Researcher: The binder covers a patch of helices and loops, rich in arginine, on a MarR family transcriptional regulator from Rhodobacterales.

The target sequence is MSDDPFHLHRSLGYQVTMLARVIERRFEQRIAEFGLTRVMWCVLLAAGPEKLTAPSEIASFIGIDRTAASRTLRQMEERGFITRSGGAQDGRKIQVRLTPGGRTTLAKVLPIAQENAAHFEAKLTGPELAQLRTAAAKLLADEPRIVARL

The starting minibinder is SKEIILFLYNKYHHQDSQLKSMLEDMLEAADDEKKVEKILLDFVDMFGDEVKNESEEEKARRIKIGETIKIILSQYRSYLQ

How do they meet?

Modeller: The binder's second and third helices and the following loop lie across the target's Arg66, Thr67, Ser70, Arg71 and Arg74, reaching Ser56 and Ile94. All structures and binding changes here are computational predictions, not observations. Each candidate is compared with the parent, the best design so far.

Researcher: What does p.Leu19Ile do? Leu19, in the binder's second helix, has no consistent contact with the target.

Modeller: It is predicted to be harmless. Isoleucine makes no lasting contact either, so the interface probably gains nothing. The parent stays.

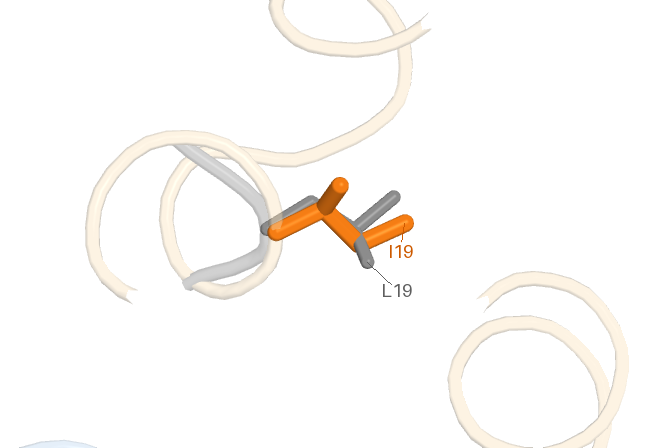
The p.Leu19Ile site has no target residue near enough to draw; close-ups show old side chains in gray, new ones in orange and target residues in blue. Each close-up shows one of several predicted models, with close polar atoms joined by dashes; a bond that most other predictions lack is treated as absent in the text.

Researcher: And p.Glu54Ala? Glu54, in the loop after the binder's third helix, forms a salt bridge with the target's Arg66.

Modeller: Predicted affinity is far lower, and the binder no longer has a reliable placement. Alanine cannot pair with arginine, which suggests this charge helps anchor the loop. The mutation is dropped.

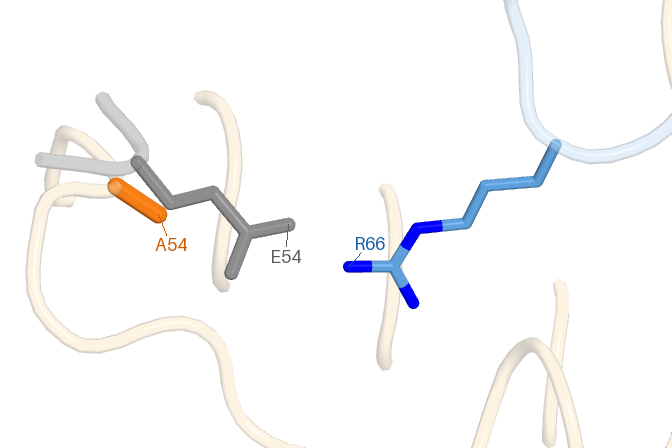
The p.Glu54Ala site with the target's Arg66.

Researcher: What about p.Lys64Arg, in the binder's fourth helix? The lysine has no regular partner on the target.

Modeller: Predicted affinity is essentially unchanged. Arginine keeps the charge and also finds no partner. The binder's Gln18 loses its hydrogen bond to the backbone of the target's Thr67, at no evident cost. The parent stays.

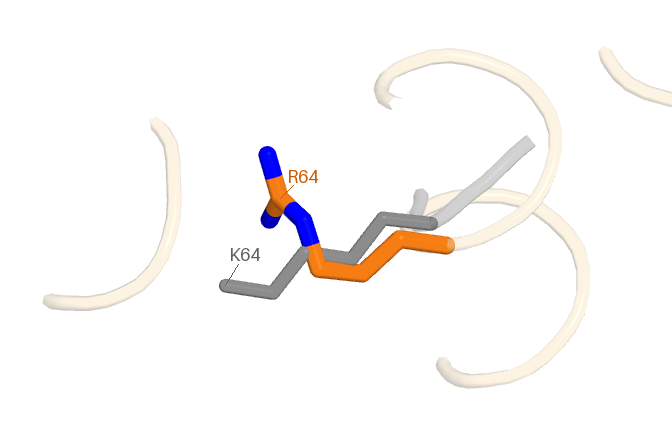
The p.Lys64Arg site, with no target residue close enough to show.

Researcher: In the binder's third helix, Phe43 rests against the target's Thr67 and Ser70. How does p.Phe43Leu fare?

Modeller: It is predicted to be very helpful, and becomes the parent. Leucine touches the same residues. The binder's Asp25 now also leans on the target's Arg71, and its Met46 on the target's Ser56, although its Lys38 loses a salt bridge to the target's Glu77. A smaller hydrophobic side chain may let the helices settle more snugly.

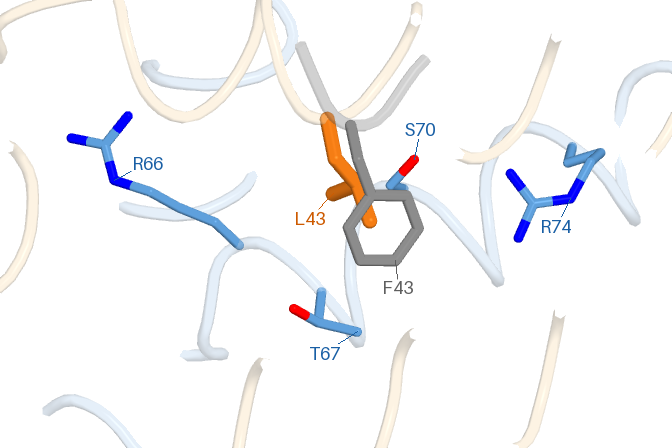
The p.Phe43Leu site with the target's Arg66, Thr67, Ser70 and Arg74.

Researcher: And p.Gln75Glu? Gln75, in the binder's fourth helix, makes no sustained target contact.

Modeller: This is predicted to be harmless, but is not adopted. Glutamate also stays off the interface, probably too far away to benefit from the arginines.

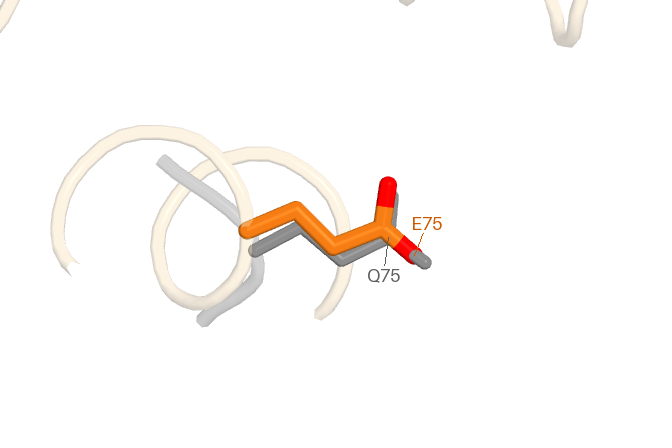
The p.Gln75Glu site, with no target residue in drawing range.

Researcher: Consider p.Gln18Arg, p.Lys38Phe, p.Leu41Phe and p.Asp45Asn together. The binder's Gln18, in the second helix, touches the target's Asp65 and hydrogen-bonds with its Arg66 and Thr67. In the third helix, Lys38 is near the target's Arg84, Leu41 grazes its Gln89, and Asp45 meets its Gly87, Ala88 and Ile94, bonding to the Ala88 backbone.

Modeller: The set is predicted to be very harmful and is discarded. No dependable binding arrangement emerges. Adding a positive charge and removing a negative one may suit this basic surface poorly, but no single mutation can be blamed.

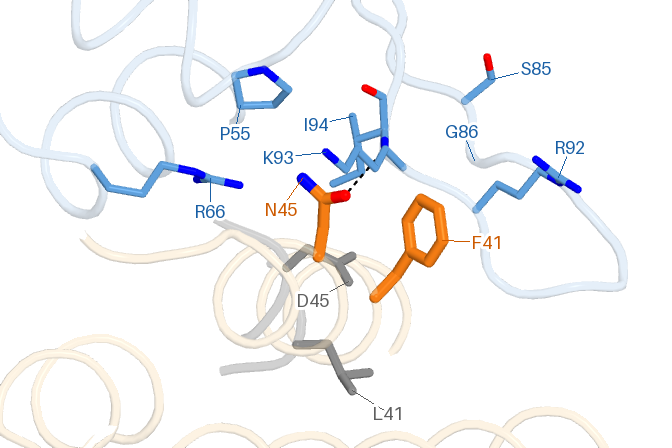
The p.Asp45Asn and p.Leu41Phe sites with the target's Pro55, Arg66, Lys93 and Ile94.

Researcher: What of p.Asp25Thr, p.Met46Phe, p.Phe47His and p.Glu54Phe? The binder's Asp25, in the second helix, pairs with the target's Arg71 and Arg74. Its Met46, in the third, nestles among the target's Pro55, Ser56, Arg66, Ala69 and Ser70. Its Phe47 lies against that Arg66, which Glu54 bridges.

Modeller: Predicted affinity is much lower, with no trustworthy placement, so the parent stays. Losing the binder's Glu54 might be enough, given the alanine result, and the other mutations cannot be judged separately.

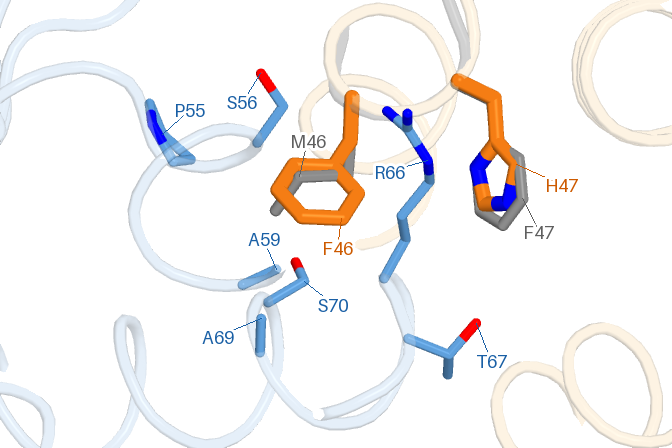
The p.Met46Phe and p.Phe47His sites, overlaid on the earlier design's pose, with the target's Pro55, Ser56, Arg66 and Ser70.

Researcher: How about p.Met22Leu? Met22, in the binder's second helix, only brushes the target's Thr67.

Modeller: Predicted affinity holds level, and the parent is retained. Leucine brushes the same threonine, so either hydrophobic residue seems adequate for such a marginal contact.

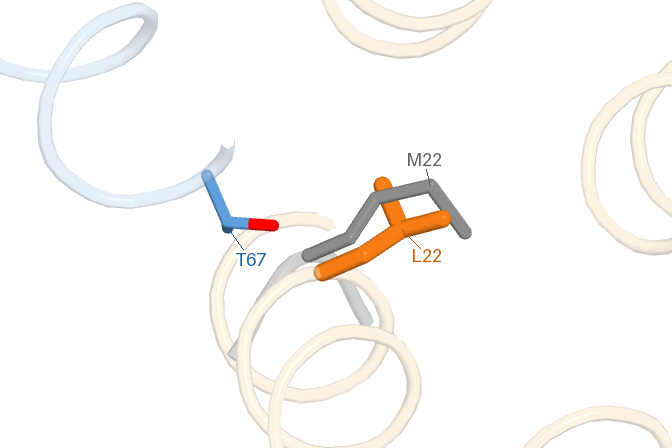
The p.Met22Leu site with the target's Thr67.

Researcher: And p.Asp45Ile? The binder's Asp45 sits against the target's Gly87, Ala88 and Ile94, hydrogen-bonding to the Ala88 backbone.

Modeller: It is predicted to be severely harmful, leaving the binder's position uncertain, and is rejected. Isoleucine's side chain cannot hydrogen-bond, and its branching close to the backbone may fit this part of the helix badly.

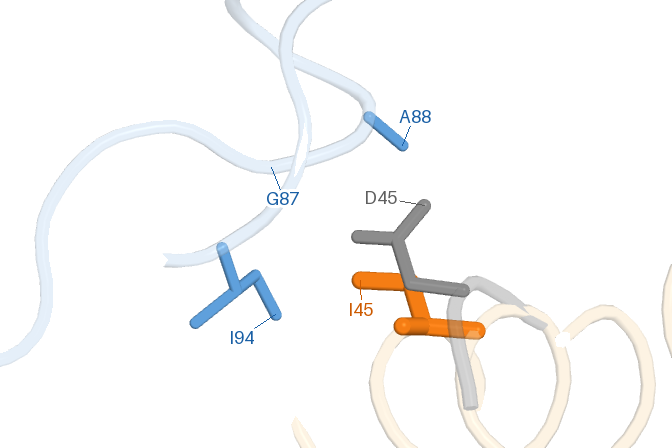
The p.Asp45Ile site, overlaid on the earlier design's pose, with the target's Gly87, Ala88 and Ile94.

Researcher: Take p.Asp25Asn, p.Leu43Ile, p.Phe47Lys and p.Arg62Lys. The binder's Asp25 bridges the target's Arg71 and Arg74, and its Leu43 touches the target's Thr67 and Ser70. Its Phe47 and, from the fourth helix, Arg62 both flank the target's Arg66.

Modeller: Predicted affinity falls steeply, no convincing complex forms, and the parent stays. Neutralizing an acid while putting another positive charge beside the target's Arg66 could be the cause, though neither change is isolated.

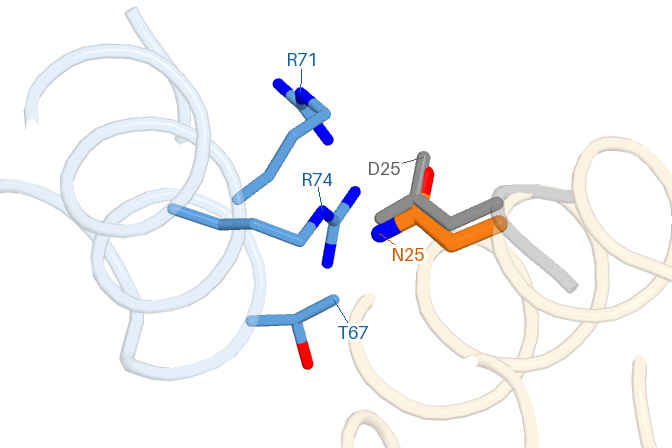
The p.Asp25Asn site with the target's Thr67, Arg71 and Arg74.

Researcher: What happens with p.Ser21Asp, p.Ile39Met, p.Gly66Leu and p.Gln75Glu? The binder's Ser21, in the second helix, touches the target's Thr67 and hydrogen-bonds to its Arg71. Ile39, in the third helix, lies against the target's Arg74. The binder's Gly66 and Gln75, in the fourth, lack stable target contacts.

Modeller: Predicted affinity is higher, and this becomes the parent. The binder's Met39 keeps the contact with the target's Arg74, Leu66 and Glu75 stay clear, and Asp21 lies near the target's like-charged Asp65. The binder's Asp42 gains contact with the target's Ile94, Asp45 shifts its hydrogen bond from the target's Ala88 to the Ile94 backbone, and Leu43 leaves the target's Thr67. These contacts do not clearly explain the gain. Replacing glycine might steady the helix, but credit belongs to the set.

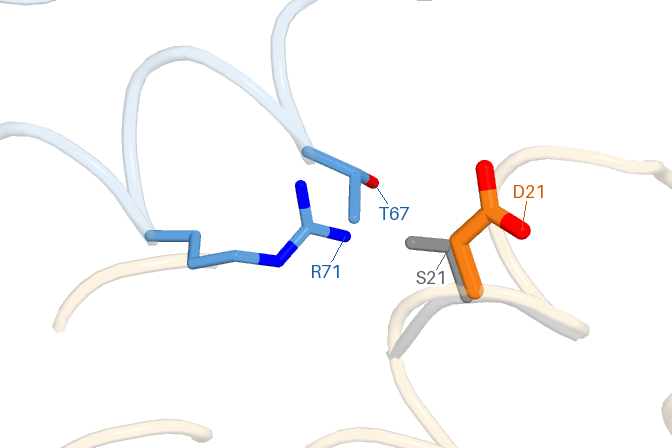
The p.Ser21Asp site with the target's Thr67 and Arg71.

Researcher: And p.Glu54Gly? The binder's Glu54 still pairs with the target's Arg66.

Modeller: This is predicted to be highly harmful and is dropped. As with alanine, the placement becomes unreliable, pointing to the missing salt bridge as the likely shared cause.

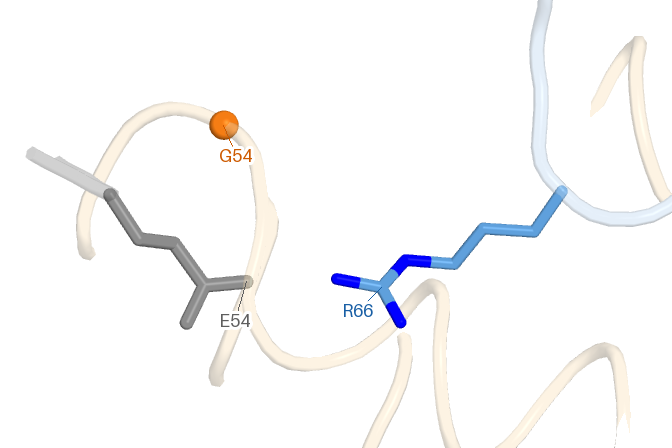
The p.Glu54Gly site, overlaid on the earlier design's pose, with the target's Arg66.

Researcher: Consider p.Gln18Asn, p.Leu41Phe, p.Met46Phe and p.Arg62Ala. The binder's Gln18 hydrogen-bonds to the target's Arg66 and Thr67 backbones, Leu41 touches the target's Gln89, Met46 lies between the target's Pro55 and Ser70, and Arg62 meets the target's Arg66.

Modeller: Predicted affinity is far lower, so the parent stays. The binder's shorter Asn18 keeps only a hydrogen bond to the target's Thr67, Phe41 loses steady contact, and Ala62 scarcely reaches the target's Arg66. Phe46 extends to the target's Ala59 but loses the backbone bond to its Arg66. A new salt bridge from the binder's Asp21 to the target's Arg149 apparently cannot offset the losses.

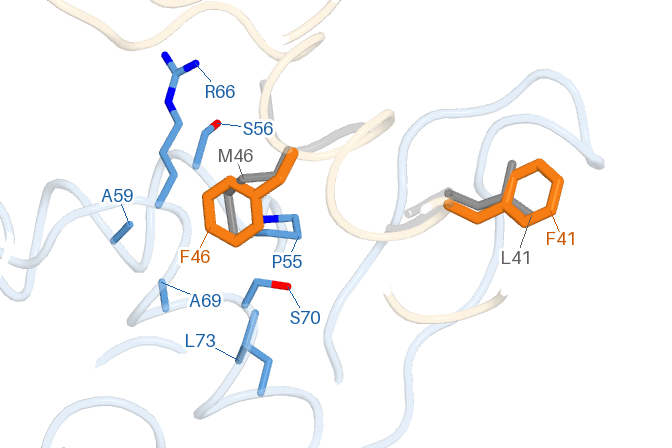
The p.Met46Phe and p.Leu41Phe sites with the target's Pro55, Ala59, Arg66 and Ser70.

Researcher: What about p.Gln18Leu, p.Asp21Gln, p.Leu41Lys and p.Met46Phe? The binder's Gln18, Leu41 and Met46 start with those same contacts, and its Asp21 is near the target's Asp65.

Modeller: They are predicted to be very harmful together and are rejected. The binder's Leu18 loses the side-chain hydrogen bonds, Gln21 touches the target only lightly, Lys41 has no steady partner, and Phe46 again reaches the target's Ala59. The binder's Glu54 also loses its salt bridge, and Asp45 its bond to the target's Ile94. The weakened polar network is a plausible cause.

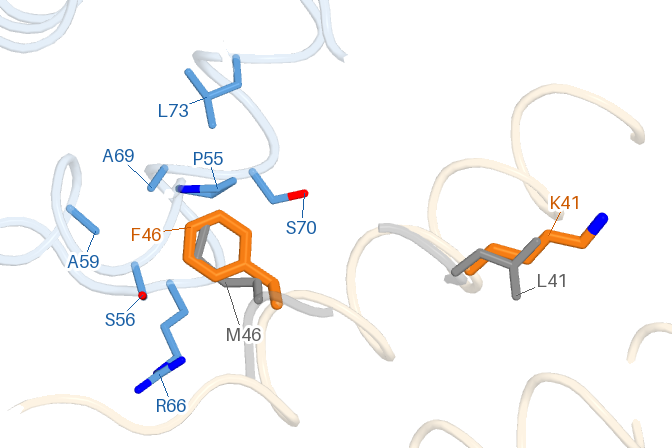
The p.Met46Phe and p.Leu41Lys sites with the target's Pro55, Ala59, Arg66 and Ser70.

Researcher: And p.Val44Ser, p.Asp45Val, p.Asp49Glu and p.Arg62Ala? In the binder's third helix, Val44 grazes the target's Ala88 and Asp45 bonds to its Ile94. Asp49, in the following loop, hydrogen-bonds to the target's Ser56 and Arg66 and pairs with its Lys93. The binder's Arg62 adjoins that Arg66.

Modeller: Predicted affinity drops sharply, with no well-defined complex, and the parent stays. Valine at binder position 45 resembles the earlier isoleucine, making it a suspect, though the others may contribute.

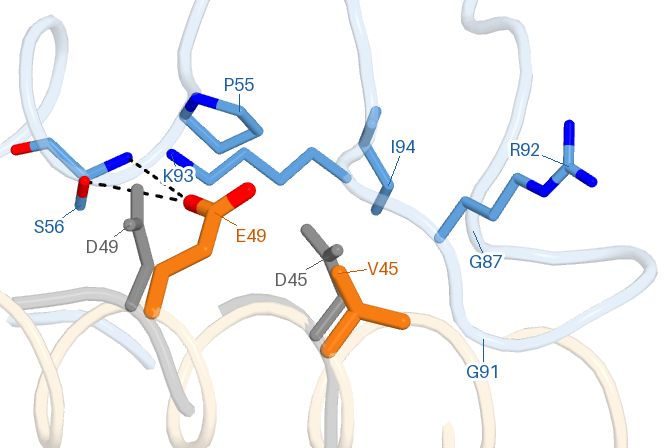
The p.Asp49Glu and p.Asp45Val sites with the target's Ser56, Lys93 and Ile94.

Researcher: How do p.Gln18Glu, p.Asp42Phe, p.Leu43Phe and p.Asp45Phe fare? The binder's Gln18 bonds to the target's Arg66 and Thr67. In the third helix, Asp42 pairs with the target's Arg84, Leu43 touches its Ser70, and Asp45 bonds to its Ile94.

Modeller: The combination is predicted to be harmful and is not kept. The binder's Glu18 preserves the hydrogen bonds but sits near the target's negative Asp65. Phe42 and Phe45 lie against the target's Pro55 and Ile94, and Phe43 touches its Thr67 and Ser70. The salt bridges to the target's Arg84 and Lys93 disappear. Added packing seemingly fails to repay the polar losses, though reversing p.Phe43Leu could also matter.

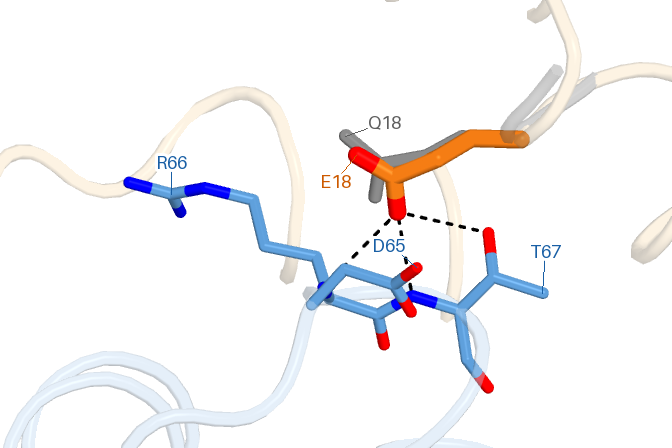
The p.Gln18Glu site with the target's Asp65, Arg66 and Thr67.

Researcher: Which design is best overall?

Modeller: The one carrying p.Ser21Asp, p.Ile39Met, p.Phe43Leu, p.Gly66Leu and p.Gln75Glu. Its predicted affinity is far higher than the starting design's, and its interface is modelled with confidence.

Its sequence is SKEIILFLYNKYHHQDSQLKDMLEDMLEAADDEKKVEKMLLDLVDMFGDEVKNESEEEKARRIKILETIKIILSEYRSYLQ

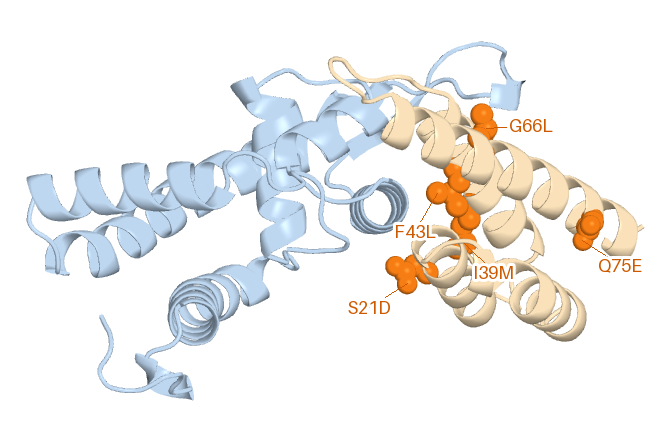
The final complex, with the target pale blue, the binder pale orange and side chains that differ from the start as orange spheres.

Researcher: What does this target want from a binder?

Modeller: The predictions favor acids facing its basic and backbone groups, around compact hydrophobic contacts. Single mutations give the clearest support: glutamate at binder position 54 for the target's Arg66, aspartate at 45 for the backbone at the target's Ala88 or Ile94, and leucine rather than phenylalanine at 43, against the target's Ser70.

Less directly, they favor keeping the binder's Gln18 for backbone hydrogen bonds, Met46 for flexible packing, and Phe47 against the target's Arg66, with Asp25, Asp42 and Asp49 facing the target's Arg71, Arg84 and Lys93. They argue against removing the acid at binder position 54, placing isoleucine at 45, or combining bulky aromatics with lost polar contacts. Conservative swaps away from the interface are predicted to change little.